# Substitutions in a nanobody against a Listeria fleischmannii HEAT repeat

The target was a HEAT repeat sequence from Listeria fleischmannii: MLFRRKSFRSSRSRVSRGLNESDELVRIAAIEIIQEQKDLRQLTKIMELLKNDENELVRCFAGEAIGVLSENLIEFLEERIPFEVDSLALVGIYSSLYKLGRKEYLIPLLTLLKDDYHIMVIRTIIALKEILSLENQDLIFEAITRLKSQDLPVSINDALARCFPENHA

The starting binder was a 118-residue nanobody: EVQLVESGGGLVQPGGSLRLSCAASDYTSNTIYTGWYRQAPGKGREFVAAIFGGGSTNYADSVKGRFTISRDNSKNTVYLQMNSLRAEDTAVYYCAAQYIYSPGKRYWGQGTQVTVSS

Co-folded model of the target and the binder:
Amino acid sequence: MLFRRKSFRSSRSRVSRGLNESDELVRIAAIEIIQEQKDLRQLTKIMELLKNDENELVRCFAGEAIGVLSENLIEFLEERIPFEVDSLALVGIYSSLYKLGRKEYLIPLLTLLKDDYHIMVIRTIIALKEILSLENQDLIFEAITRLKSQDLPVSINDALARCFPENHA
Amino acid sequence: EVQLVESGGGLVQPGGSLRLSCAASDYTSNTIYTGWYRQAPGKGREFVAAIFGGGSTNYADSVKGRFTISRDNSKNTVYLQMNSLRAEDTAVYYCAAQYIYSPGKRYWGQGTQVTVSS
Repeated sequence: MLFRRKSFRSSRSRVSRGLNESDELVRIAAIEIIQEQKDLRQLTKIMELLKNDENELVRCFAGEAIGVLSENLIEFLEERIPFEVDSLALVGIYSSLYKLGRKEYLIPLLTLLKDDYHIMVIRTIIALKEILSLENQDLIFEAITRLKSQDLPVSINDALARCFPENHA
Repeated sequence: EVQLVESGGGLVQPGGSLRLSCAASDYTSNTIYTGWYRQAPGKGREFVAAIFGGGSTNYADSVKGRFTISRDNSKNTVYLQMNSLRAEDTAVYYCAAQYIYSPGKRYWGQGTQVTVSS
């Protein structure tokens, strides 16, 4: 049976159309599904979202997905940095660059824990949990411990409890 | 406060060359990137070139093969060598940098005028 790709409402077609929905939460959910399924066929659309999506959180998730979906987009990720200022996209870009072997991006990522933008801090906590390893754990745990010593909003404390429960010490 | 000071702009004929300099008050070895942007009259500011902390470079398509970005960390200076200049390269050129210790922030210079005219 030959499958035609056009307007078919398959599960993959439904996810691909989710990348174009006006609701940013729907676009984010689609990116997460593509990343979880490692659907490399959507990589070009994910790259377009990082470059062009109006929503910084969508660009953050697109940036994170690239580090999972590709082994050779370091130059593409780096070239996005000059276009992002005070943007959640930098979390996704720096974490993916680290995942792809550019370990110098750990320090910029850790430094985003000090940002005044609470959503930036939350996304950074999540990204640090995802890259946590024996090689980097001393630096990550030091930064997380310093953050936990502060009087923090409930939302940041919740992210810390989910990603770095005290049993990591 | 980081200060970036551009120099080297001027008037040049088509096909000519200029070298822009961006002197930084803080160490260029502590940057995520240092880059150049330009703004022509009546247009928005656009990316030209960047050099990253690891030495990799990136260029806008319109300048690839004609412009070269480089860095001298001993002088805390980033350069833009501009060859084969065209009338459409006429703009105010701005240096910008993001630093490791403030990775979400971008610092700007005051700009230097480049005019390419017969």

The site combined a hydrophobic patch (Ile81, Pro82, Phe83) with a second surface formed by Tyr94, Ile107, Pro108, Thr111 and Leu112. Beside the patch lay the acidic Glu75, Glu78 and Glu79, and a loop containing Glu84, Val85 and Asp86. The nanobody covered the patch with CDR1, CDR2 and framework residues, while CDR3 reached the loop and the second surface.

Residues are numbered sequentially along each chain, without an antibody scheme. Both the structures and the changes in binding came from computer prediction, and nothing was measured in the lab.

## Step 1: p.Ala50Ile/p.Pro103Leu

The pair p.Ala50Ile/p.Pro103Leu ranked far worse than the start and was dropped. The binder's Ala50 had only grazed target Pro82, whereas Pro103 in CDR3 had nestled among target Tyr94, Pro108, Thr111 and Leu112. Either larger side chain may have crowded the interface, but the variant could not be placed reliably enough to tell.

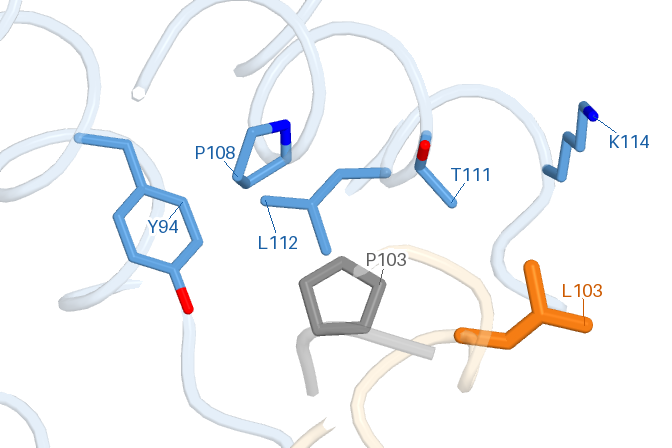
Binder p.Pro103Leu is overlaid on the earlier pose, with the old side chain gray, the new one orange and target residues, including Tyr94, Pro108 and Leu112, blue. Dashes in these pictures mark polar contacts in a single prediction; the text counts only contacts that most of the models share.

## Step 2: p.Asn58Arg/p.Pro103Ala

Introducing p.Asn58Arg/p.Pro103Ala was predicted to weaken binding greatly, so the starting design stayed. In CDR2, Asn58 had rested against target Glu79, where a positive charge might seem suitable. Alanine meanwhile removed the proline ring that restrained CDR3. No dependable complex emerged, and the two effects could not be separated.

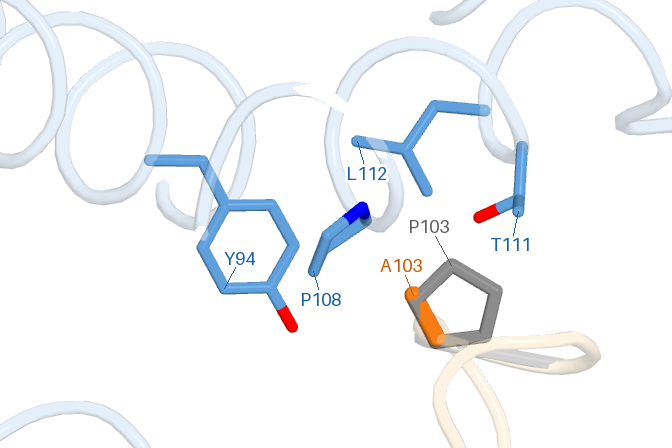
Binder p.Pro103Ala is shown with target Tyr94, Pro108, Thr111 and Leu112.

## Step 3: p.Ile32Val/p.Tyr33Arg

The CDR1 substitutions p.Ile32Val/p.Tyr33Arg ranked far below the start and were discarded. Binder Ile32 had touched target Ile81, Tyr94 and Pro108, and Tyr33 had covered target Ile81 and Pro82. Shortening one side chain and charging the other plausibly spoiled this hydrophobic cover, although the new arrangement was uncertain.

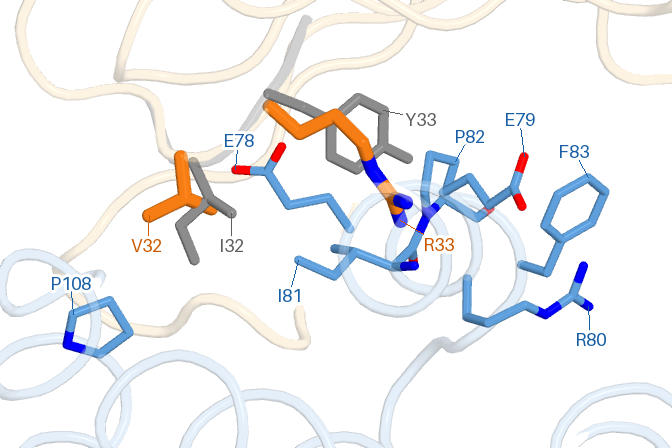
Binder p.Ile32Val/p.Tyr33Arg is overlaid on the earlier pose, near target Ile81, Pro82 and Pro108.

## Step 4: p.Pro103Ser/p.Arg106Asn

In CDR3, p.Pro103Ser/p.Arg106Asn was predicted to strengthen binding, giving the best design so far. Ser103 traded proline's broad packing for contact with target Thr111 and a hydrogen bond to its backbone. Asn106 stayed against target Val85 but lost arginine's hydrogen bond to the Pro82 backbone.

Binder Phe52, Gln98 and Ile100 also lost contacts, so the modelled interface did not readily explain the gain.

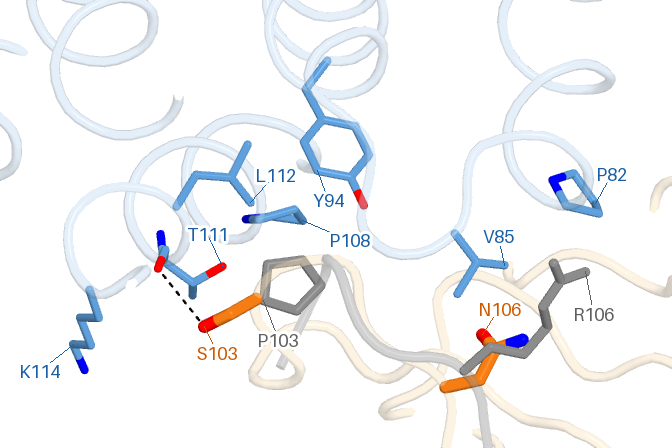
Binder p.Pro103Ser/p.Arg106Asn is shown with target Pro82, Val85, Tyr94 and Thr111.

## Step 5: p.Asn58Phe/p.Tyr101Arg

Adding p.Asn58Phe/p.Tyr101Arg was predicted to improve binding further, and both were carried forward. Where Asn58 had met only target Glu79, Phe58 lay across Glu75, Glu78 and Glu79. Glutamate has methylene groups below its charged tip, and an aromatic ring can rest on them.

Binder position 101 remained at the fringe of the interface. Elsewhere, Phe52 and Ile100 regained target Ile81 and Ile107, respectively, while Ser56 lost its hydrogen bond to target Glu78. The wider packing of Phe58 was a plausible cause of the gain, though it was not tested alone.

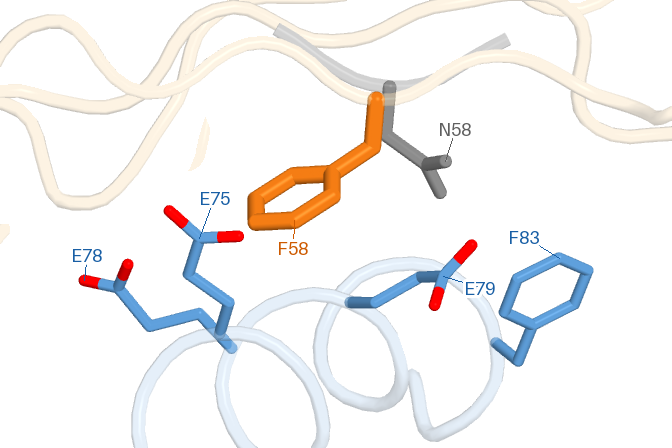
Binder p.Asn58Phe is shown with target Glu75, Glu78, Glu79 and Phe83.

## Step 6: p.Phe58Tyr/p.Ile100Tyr

With p.Phe58Tyr/p.Ile100Tyr, predicted binding was essentially unchanged, and the step 5 design was retained. Tyr58 gained a hydrogen bond to target Glu78 but left Glu75. In CDR3, Tyr100 kept target Pro108 and exchanged Ile107 for Glu104. These trades may have been neutral individually or may have cancelled out.

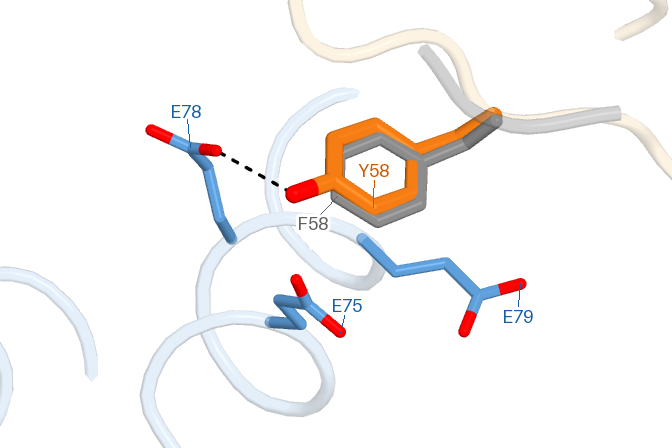
Binder p.Phe58Tyr is shown with target Glu75, Glu78 and Glu79.

## Step 7: p.Phe52Leu/p.Ser103Pro

The variant p.Phe52Leu/p.Ser103Pro ranked worse than the best design so far and was set aside. Phe52 in CDR2 had spanned target Glu78, Ile81 and Pro82, but leucine reached only Glu78.

In the step 5 design, Ser103 had settled against target Tyr94 and Pro108, hydrogen bonding to the latter's backbone. Proline gave up that bond and added packing with Thr111 and Leu112. Lost cover of the hydrophobic patch at position 52 seemed the likelier cost.

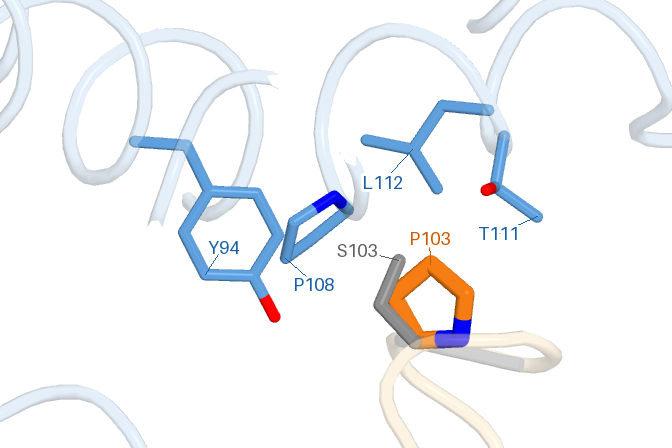
Binder p.Ser103Pro is shown with target Tyr94, Pro108, Thr111 and Leu112.

## Step 8: p.Ile32Tyr/p.Phe52Tyr

Together, p.Ile32Tyr/p.Phe52Tyr were predicted to impair binding severely, and neither was kept. Both original residues had leaned on target Ile81. A bulky ring at position 32, or new hydroxyls near a nonpolar surface, may have fitted poorly, but there was no trustworthy pose to inspect.

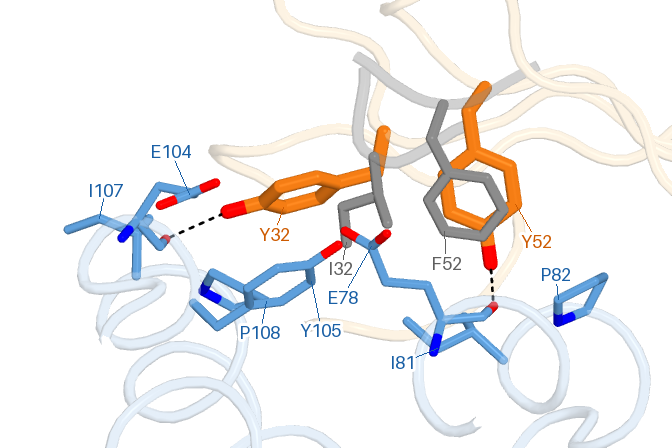
Binder p.Ile32Tyr/p.Phe52Tyr is shown with target Glu78, Ile81, Pro82 and Pro108.

## Step 9: p.Tyr33Trp/p.Phe58Arg

The combination p.Tyr33Trp/p.Phe58Arg ranked far worse and was rejected. Trp33 kept tyrosine's contacts with target Ile81 and Pro82. Arg58 replaced the ring's packing against target Glu78 with salt bridges to Glu78 and Glu79, while still lying against Glu75 and Glu79.

The contacts alone did not account for the loss. Salt bridges may not have repaid the cost of stripping water from the charges, or tryptophan may have been too bulky.

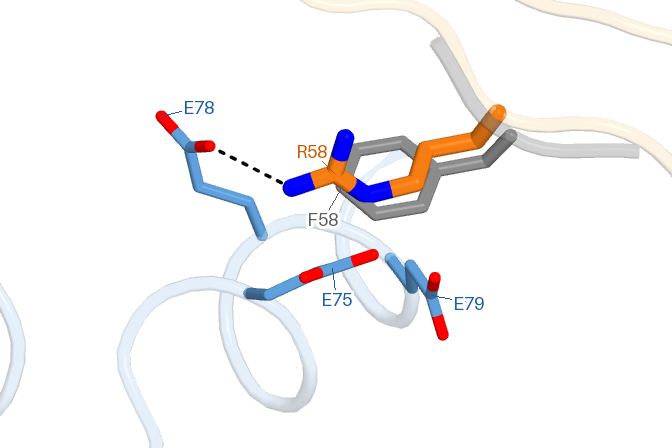
Binder p.Phe58Arg is shown with target Glu75, Glu78 and Glu79.

## Step 10: p.Tyr33Glu/p.Arg101Leu

Making p.Tyr33Glu/p.Arg101Leu was predicted to weaken binding sharply, leaving the step 5 design in place. The variant found no convincing position on the target. Since binder Arg101 had merely brushed target Ile107 and Thr111, suspicion fell on Glu33, which replaced the ring over target Ile81 and Pro82 with a negative charge in an already acidic region.

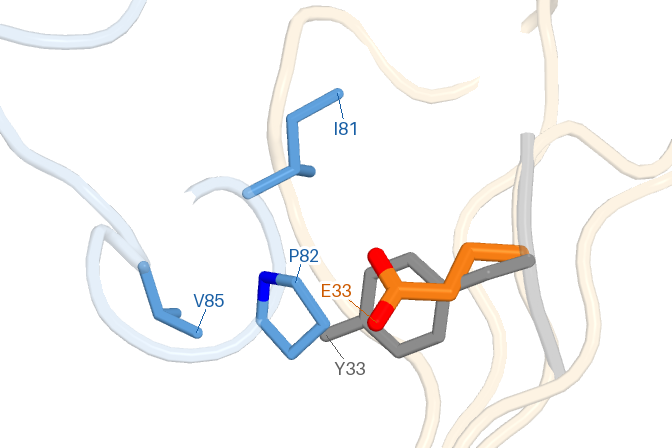
Binder p.Tyr33Glu is overlaid on the earlier pose, near target Ile81, Pro82 and Val85.

## Step 11: p.Phe52Val/p.Arg101Ser

The design carrying p.Phe52Val/p.Arg101Ser ranked worse and was not adopted. Like leucine before it, Val52 held target Glu78 but let go of Ile81 and Pro82. Binder position 101 stayed peripheral. New contacts from binder Ala50 and Gln98 apparently did not make up for the missing ring.

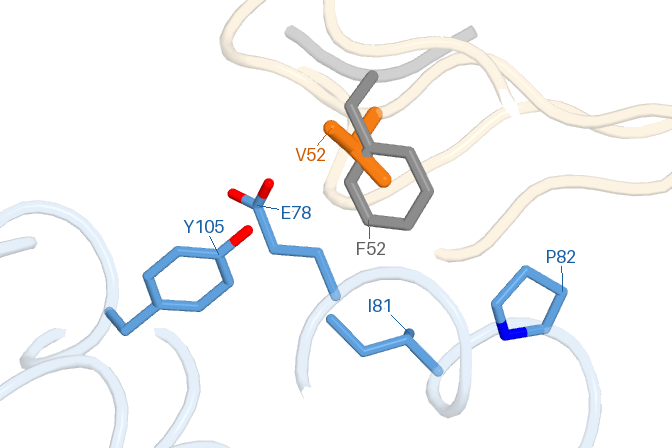
Binder p.Phe52Val is shown with target Glu78, Ile81, Pro82 and Tyr105.

## Step 12: p.Ile32Leu/p.Phe52His

The substitutions p.Ile32Leu/p.Phe52His were predicted to impair binding greatly and were dropped. Leu32 kept target Pro108 and reached Tyr105, but lost Ile81 and Tyr94. The smaller, more polar ring of His52 touched only target Glu78. Neither position now covered Ile81, which suggested that side-chain shape mattered as well as chemical class.

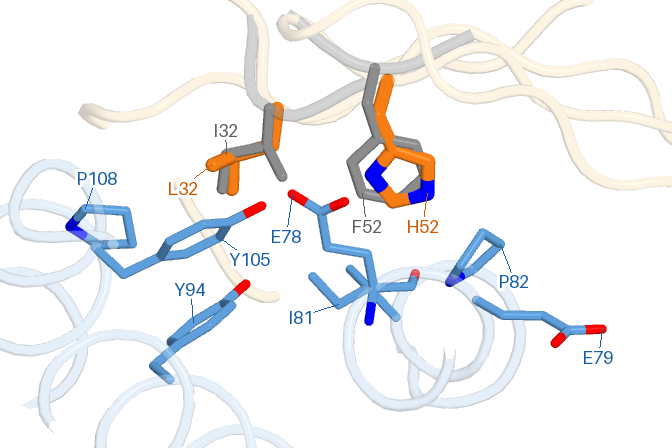
Binder p.Ile32Leu/p.Phe52His is shown with target Glu78, Ile81, Tyr105 and Pro108.

## Step 13: p.Tyr33Ser/p.Asn106His

With p.Tyr33Ser/p.Asn106His, the nanobody ranked far worse, so the best design so far stood. Ser33 made no lasting contact where tyrosine had covered target Ile81 and Pro82, while His106 preserved the contact with target Val85. Binder Gly104 also lost its backbone hydrogen bond to target Asp86. Either loss could have contributed.

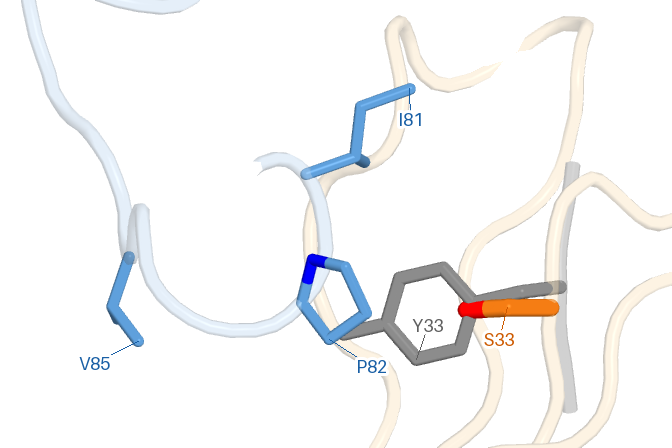
Binder p.Tyr33Ser is shown with target Ile81, Pro82 and Val85.

## Step 14: p.Tyr33Phe/p.Ser103Pro

The pair p.Tyr33Phe/p.Ser103Pro was predicted to strengthen binding and became part of the best design so far. Phe33 covered target Ile81 and Pro82 as tyrosine had, without the hydroxyl. Pro103 again exchanged serine's hydrogen bond for added packing with target Thr111 and Leu112.

Binder Ser56 recovered its hydrogen bond to target Glu78, Gln98 switched its own from target Tyr94 to the Glu84 backbone, and Asn106 left target Val85. Proline's return, this time with Phe52 intact, supported blaming leucine in step 7, although the credit here could not be divided.

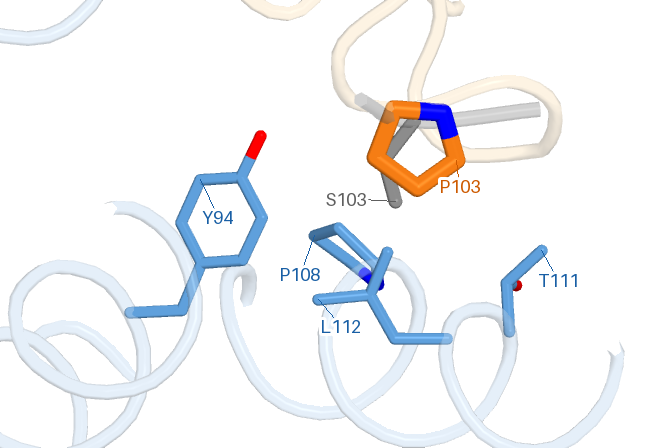
Binder p.Ser103Pro is shown among target Tyr94, Pro108, Thr111 and Leu112.

## Step 15: p.Phe58His/p.Gly104Tyr

Against the step 14 design, p.Phe58His/p.Gly104Tyr ranked far worse and was discarded. His58 hydrogen bonded to target Glu78 instead of packing against it. Tyr104 kept glycine's backbone bond to target Asp86 and added packing with Asp86, Leu112 and Asp115.

However, binder Lys105 lost its salt bridge to Asp86. That loss, the polar ring at position 58, or strain from replacing a flexible glycine may have outweighed the new contacts.

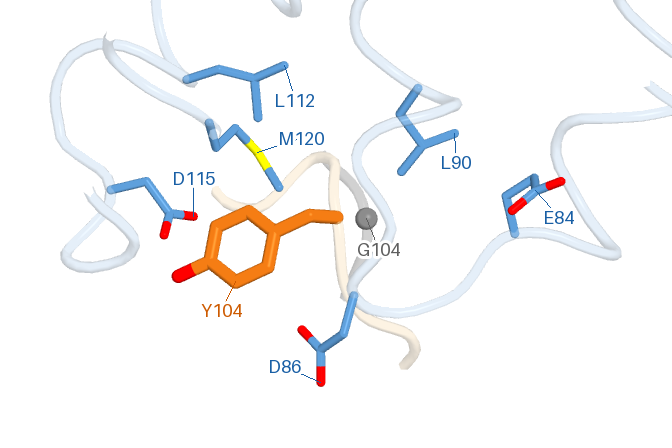
Binder p.Gly104Tyr is shown with target Asp86, Leu112 and Asp115.

## Step 16: p.Phe33Met/p.Phe52Trp

Introducing p.Phe33Met/p.Phe52Trp was predicted to weaken binding greatly, and neither was retained. Met33 still touched target Ile81 and Pro82, but Trp52 exchanged Ile81 for Glu79. Nearby, binder Ser56 lost its bond to target Glu78, and Phe58 traded target Glu75 and Glu78 for Phe83. The larger indole ring may have displaced its CDR2 neighbours.

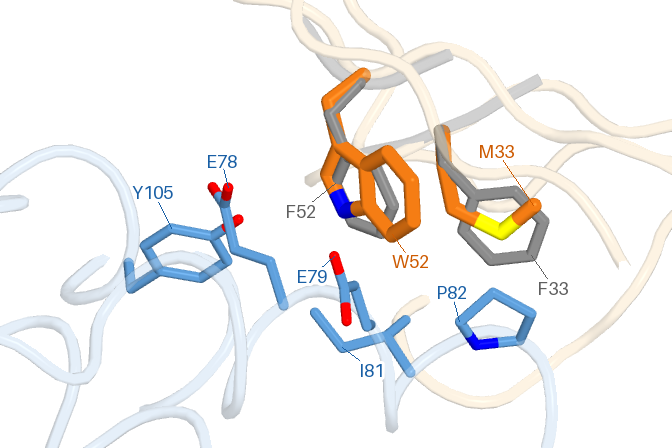
Binder p.Phe33Met/p.Phe52Trp is shown with target Glu78, Glu79, Ile81 and Pro82.

## Step 17: p.Phe33Tyr/p.Thr34Val

The CDR1 variant p.Phe33Tyr/p.Thr34Val ranked far worse and was set aside. Tyr33 retained target Ile81 and Pro82, position 34 made no stable contact before or after, and binder Gln98 lost its bond to the target's Glu84 backbone. These small differences hardly explained so large a drop. Because earlier designs had tolerated Tyr33, valine may have disturbed the loop from within.

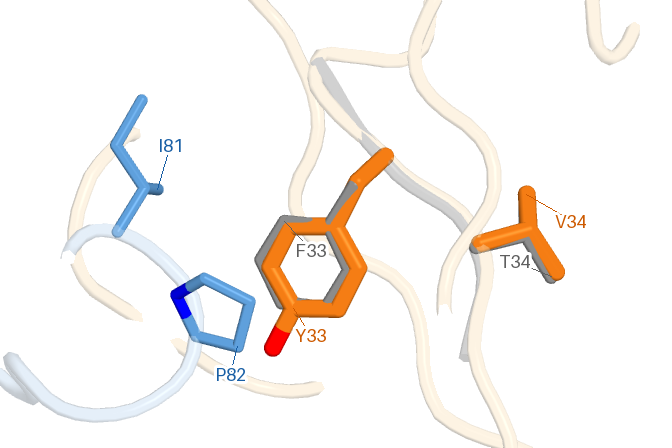
Binder p.Phe33Tyr/p.Thr34Val is shown with target Ile81 and Pro82.

## Step 18: p.Ile32Tyr/p.Phe52His

Combining p.Ile32Tyr/p.Phe52His was predicted to impair binding severely, and the pair was rejected. Ile32 had rested on target Ile81 and Pro108, and Phe52 on target Glu78, Ile81 and Pro82. As in step 8, a variant with Tyr32 could not be placed reliably. His52 had allowed a pose in step 12, which hinted at a problem with bulk at position 32.

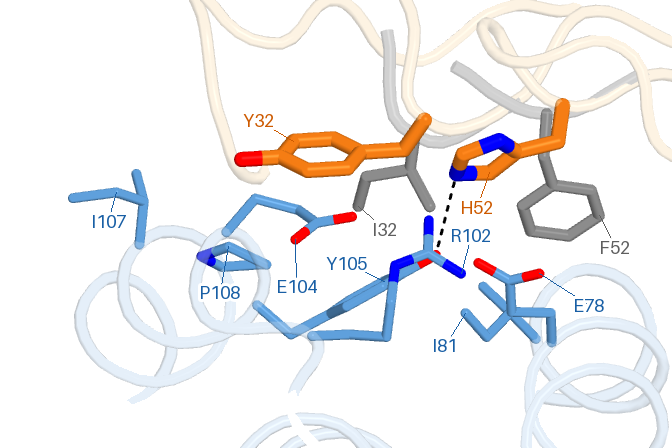
Binder p.Ile32Tyr/p.Phe52His is shown with target Glu78, Ile81, Tyr105 and Pro108.

## The final design and what the target wants

The step 14 design was the best overall, ranking far better than the start with a confidently predicted interface. It carried p.Tyr33Phe/p.Asn58Phe/p.Tyr101Arg/p.Arg106Asn, with position 103 back at proline.

Its sequence was: EVQLVESGGGLVQPGGSLRLSCAASDYTSNTIFTGWYRQAPGKGREFVAAIFGGGSTFYADSVKGRFTISRDNSKNTVYLQMNSLRAEDTAVYYCAAQYIRSPGKNYWGQGTQVTVSS

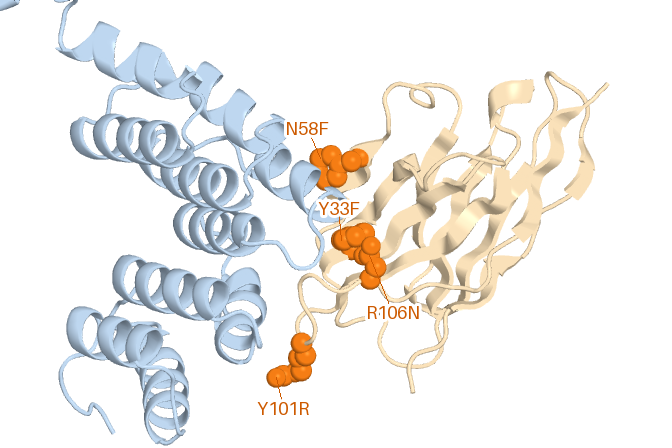
The final complex is shown with the target pale blue, the binder pale orange and the side chains that differ from the start as orange spheres.

The predictions favored close hydrophobic cover of target Ile81 and Pro82 by binder Ile32, Phe33 and Phe52. Framework residues supported this core, with Phe47 against target Pro82 and Phe83, and Tyr37 hydrogen bonded to the Pro82 backbone. Along the target's glutamates, the preferred designs had phenylalanine or tyrosine at binder position 58.

In CDR3, the favored arrangement put Ile100 on target Ile107 and Pro108, and a compact proline or serine at position 103. Gln98 bonded to the target's Glu84 backbone, while Gly104 and Lys105 held target Asp86.

The predictions disfavored variants that replaced binder Ile32 or Phe52, put anything but phenylalanine or tyrosine at position 33, placed arginine or histidine at 58, or enlarged Gly104. Because substitutions came in pairs, these preferences remained inferences. Overall, well-fitted nonpolar packing tended to rank above added bulk or charge at the core, even when those additions made new contacts.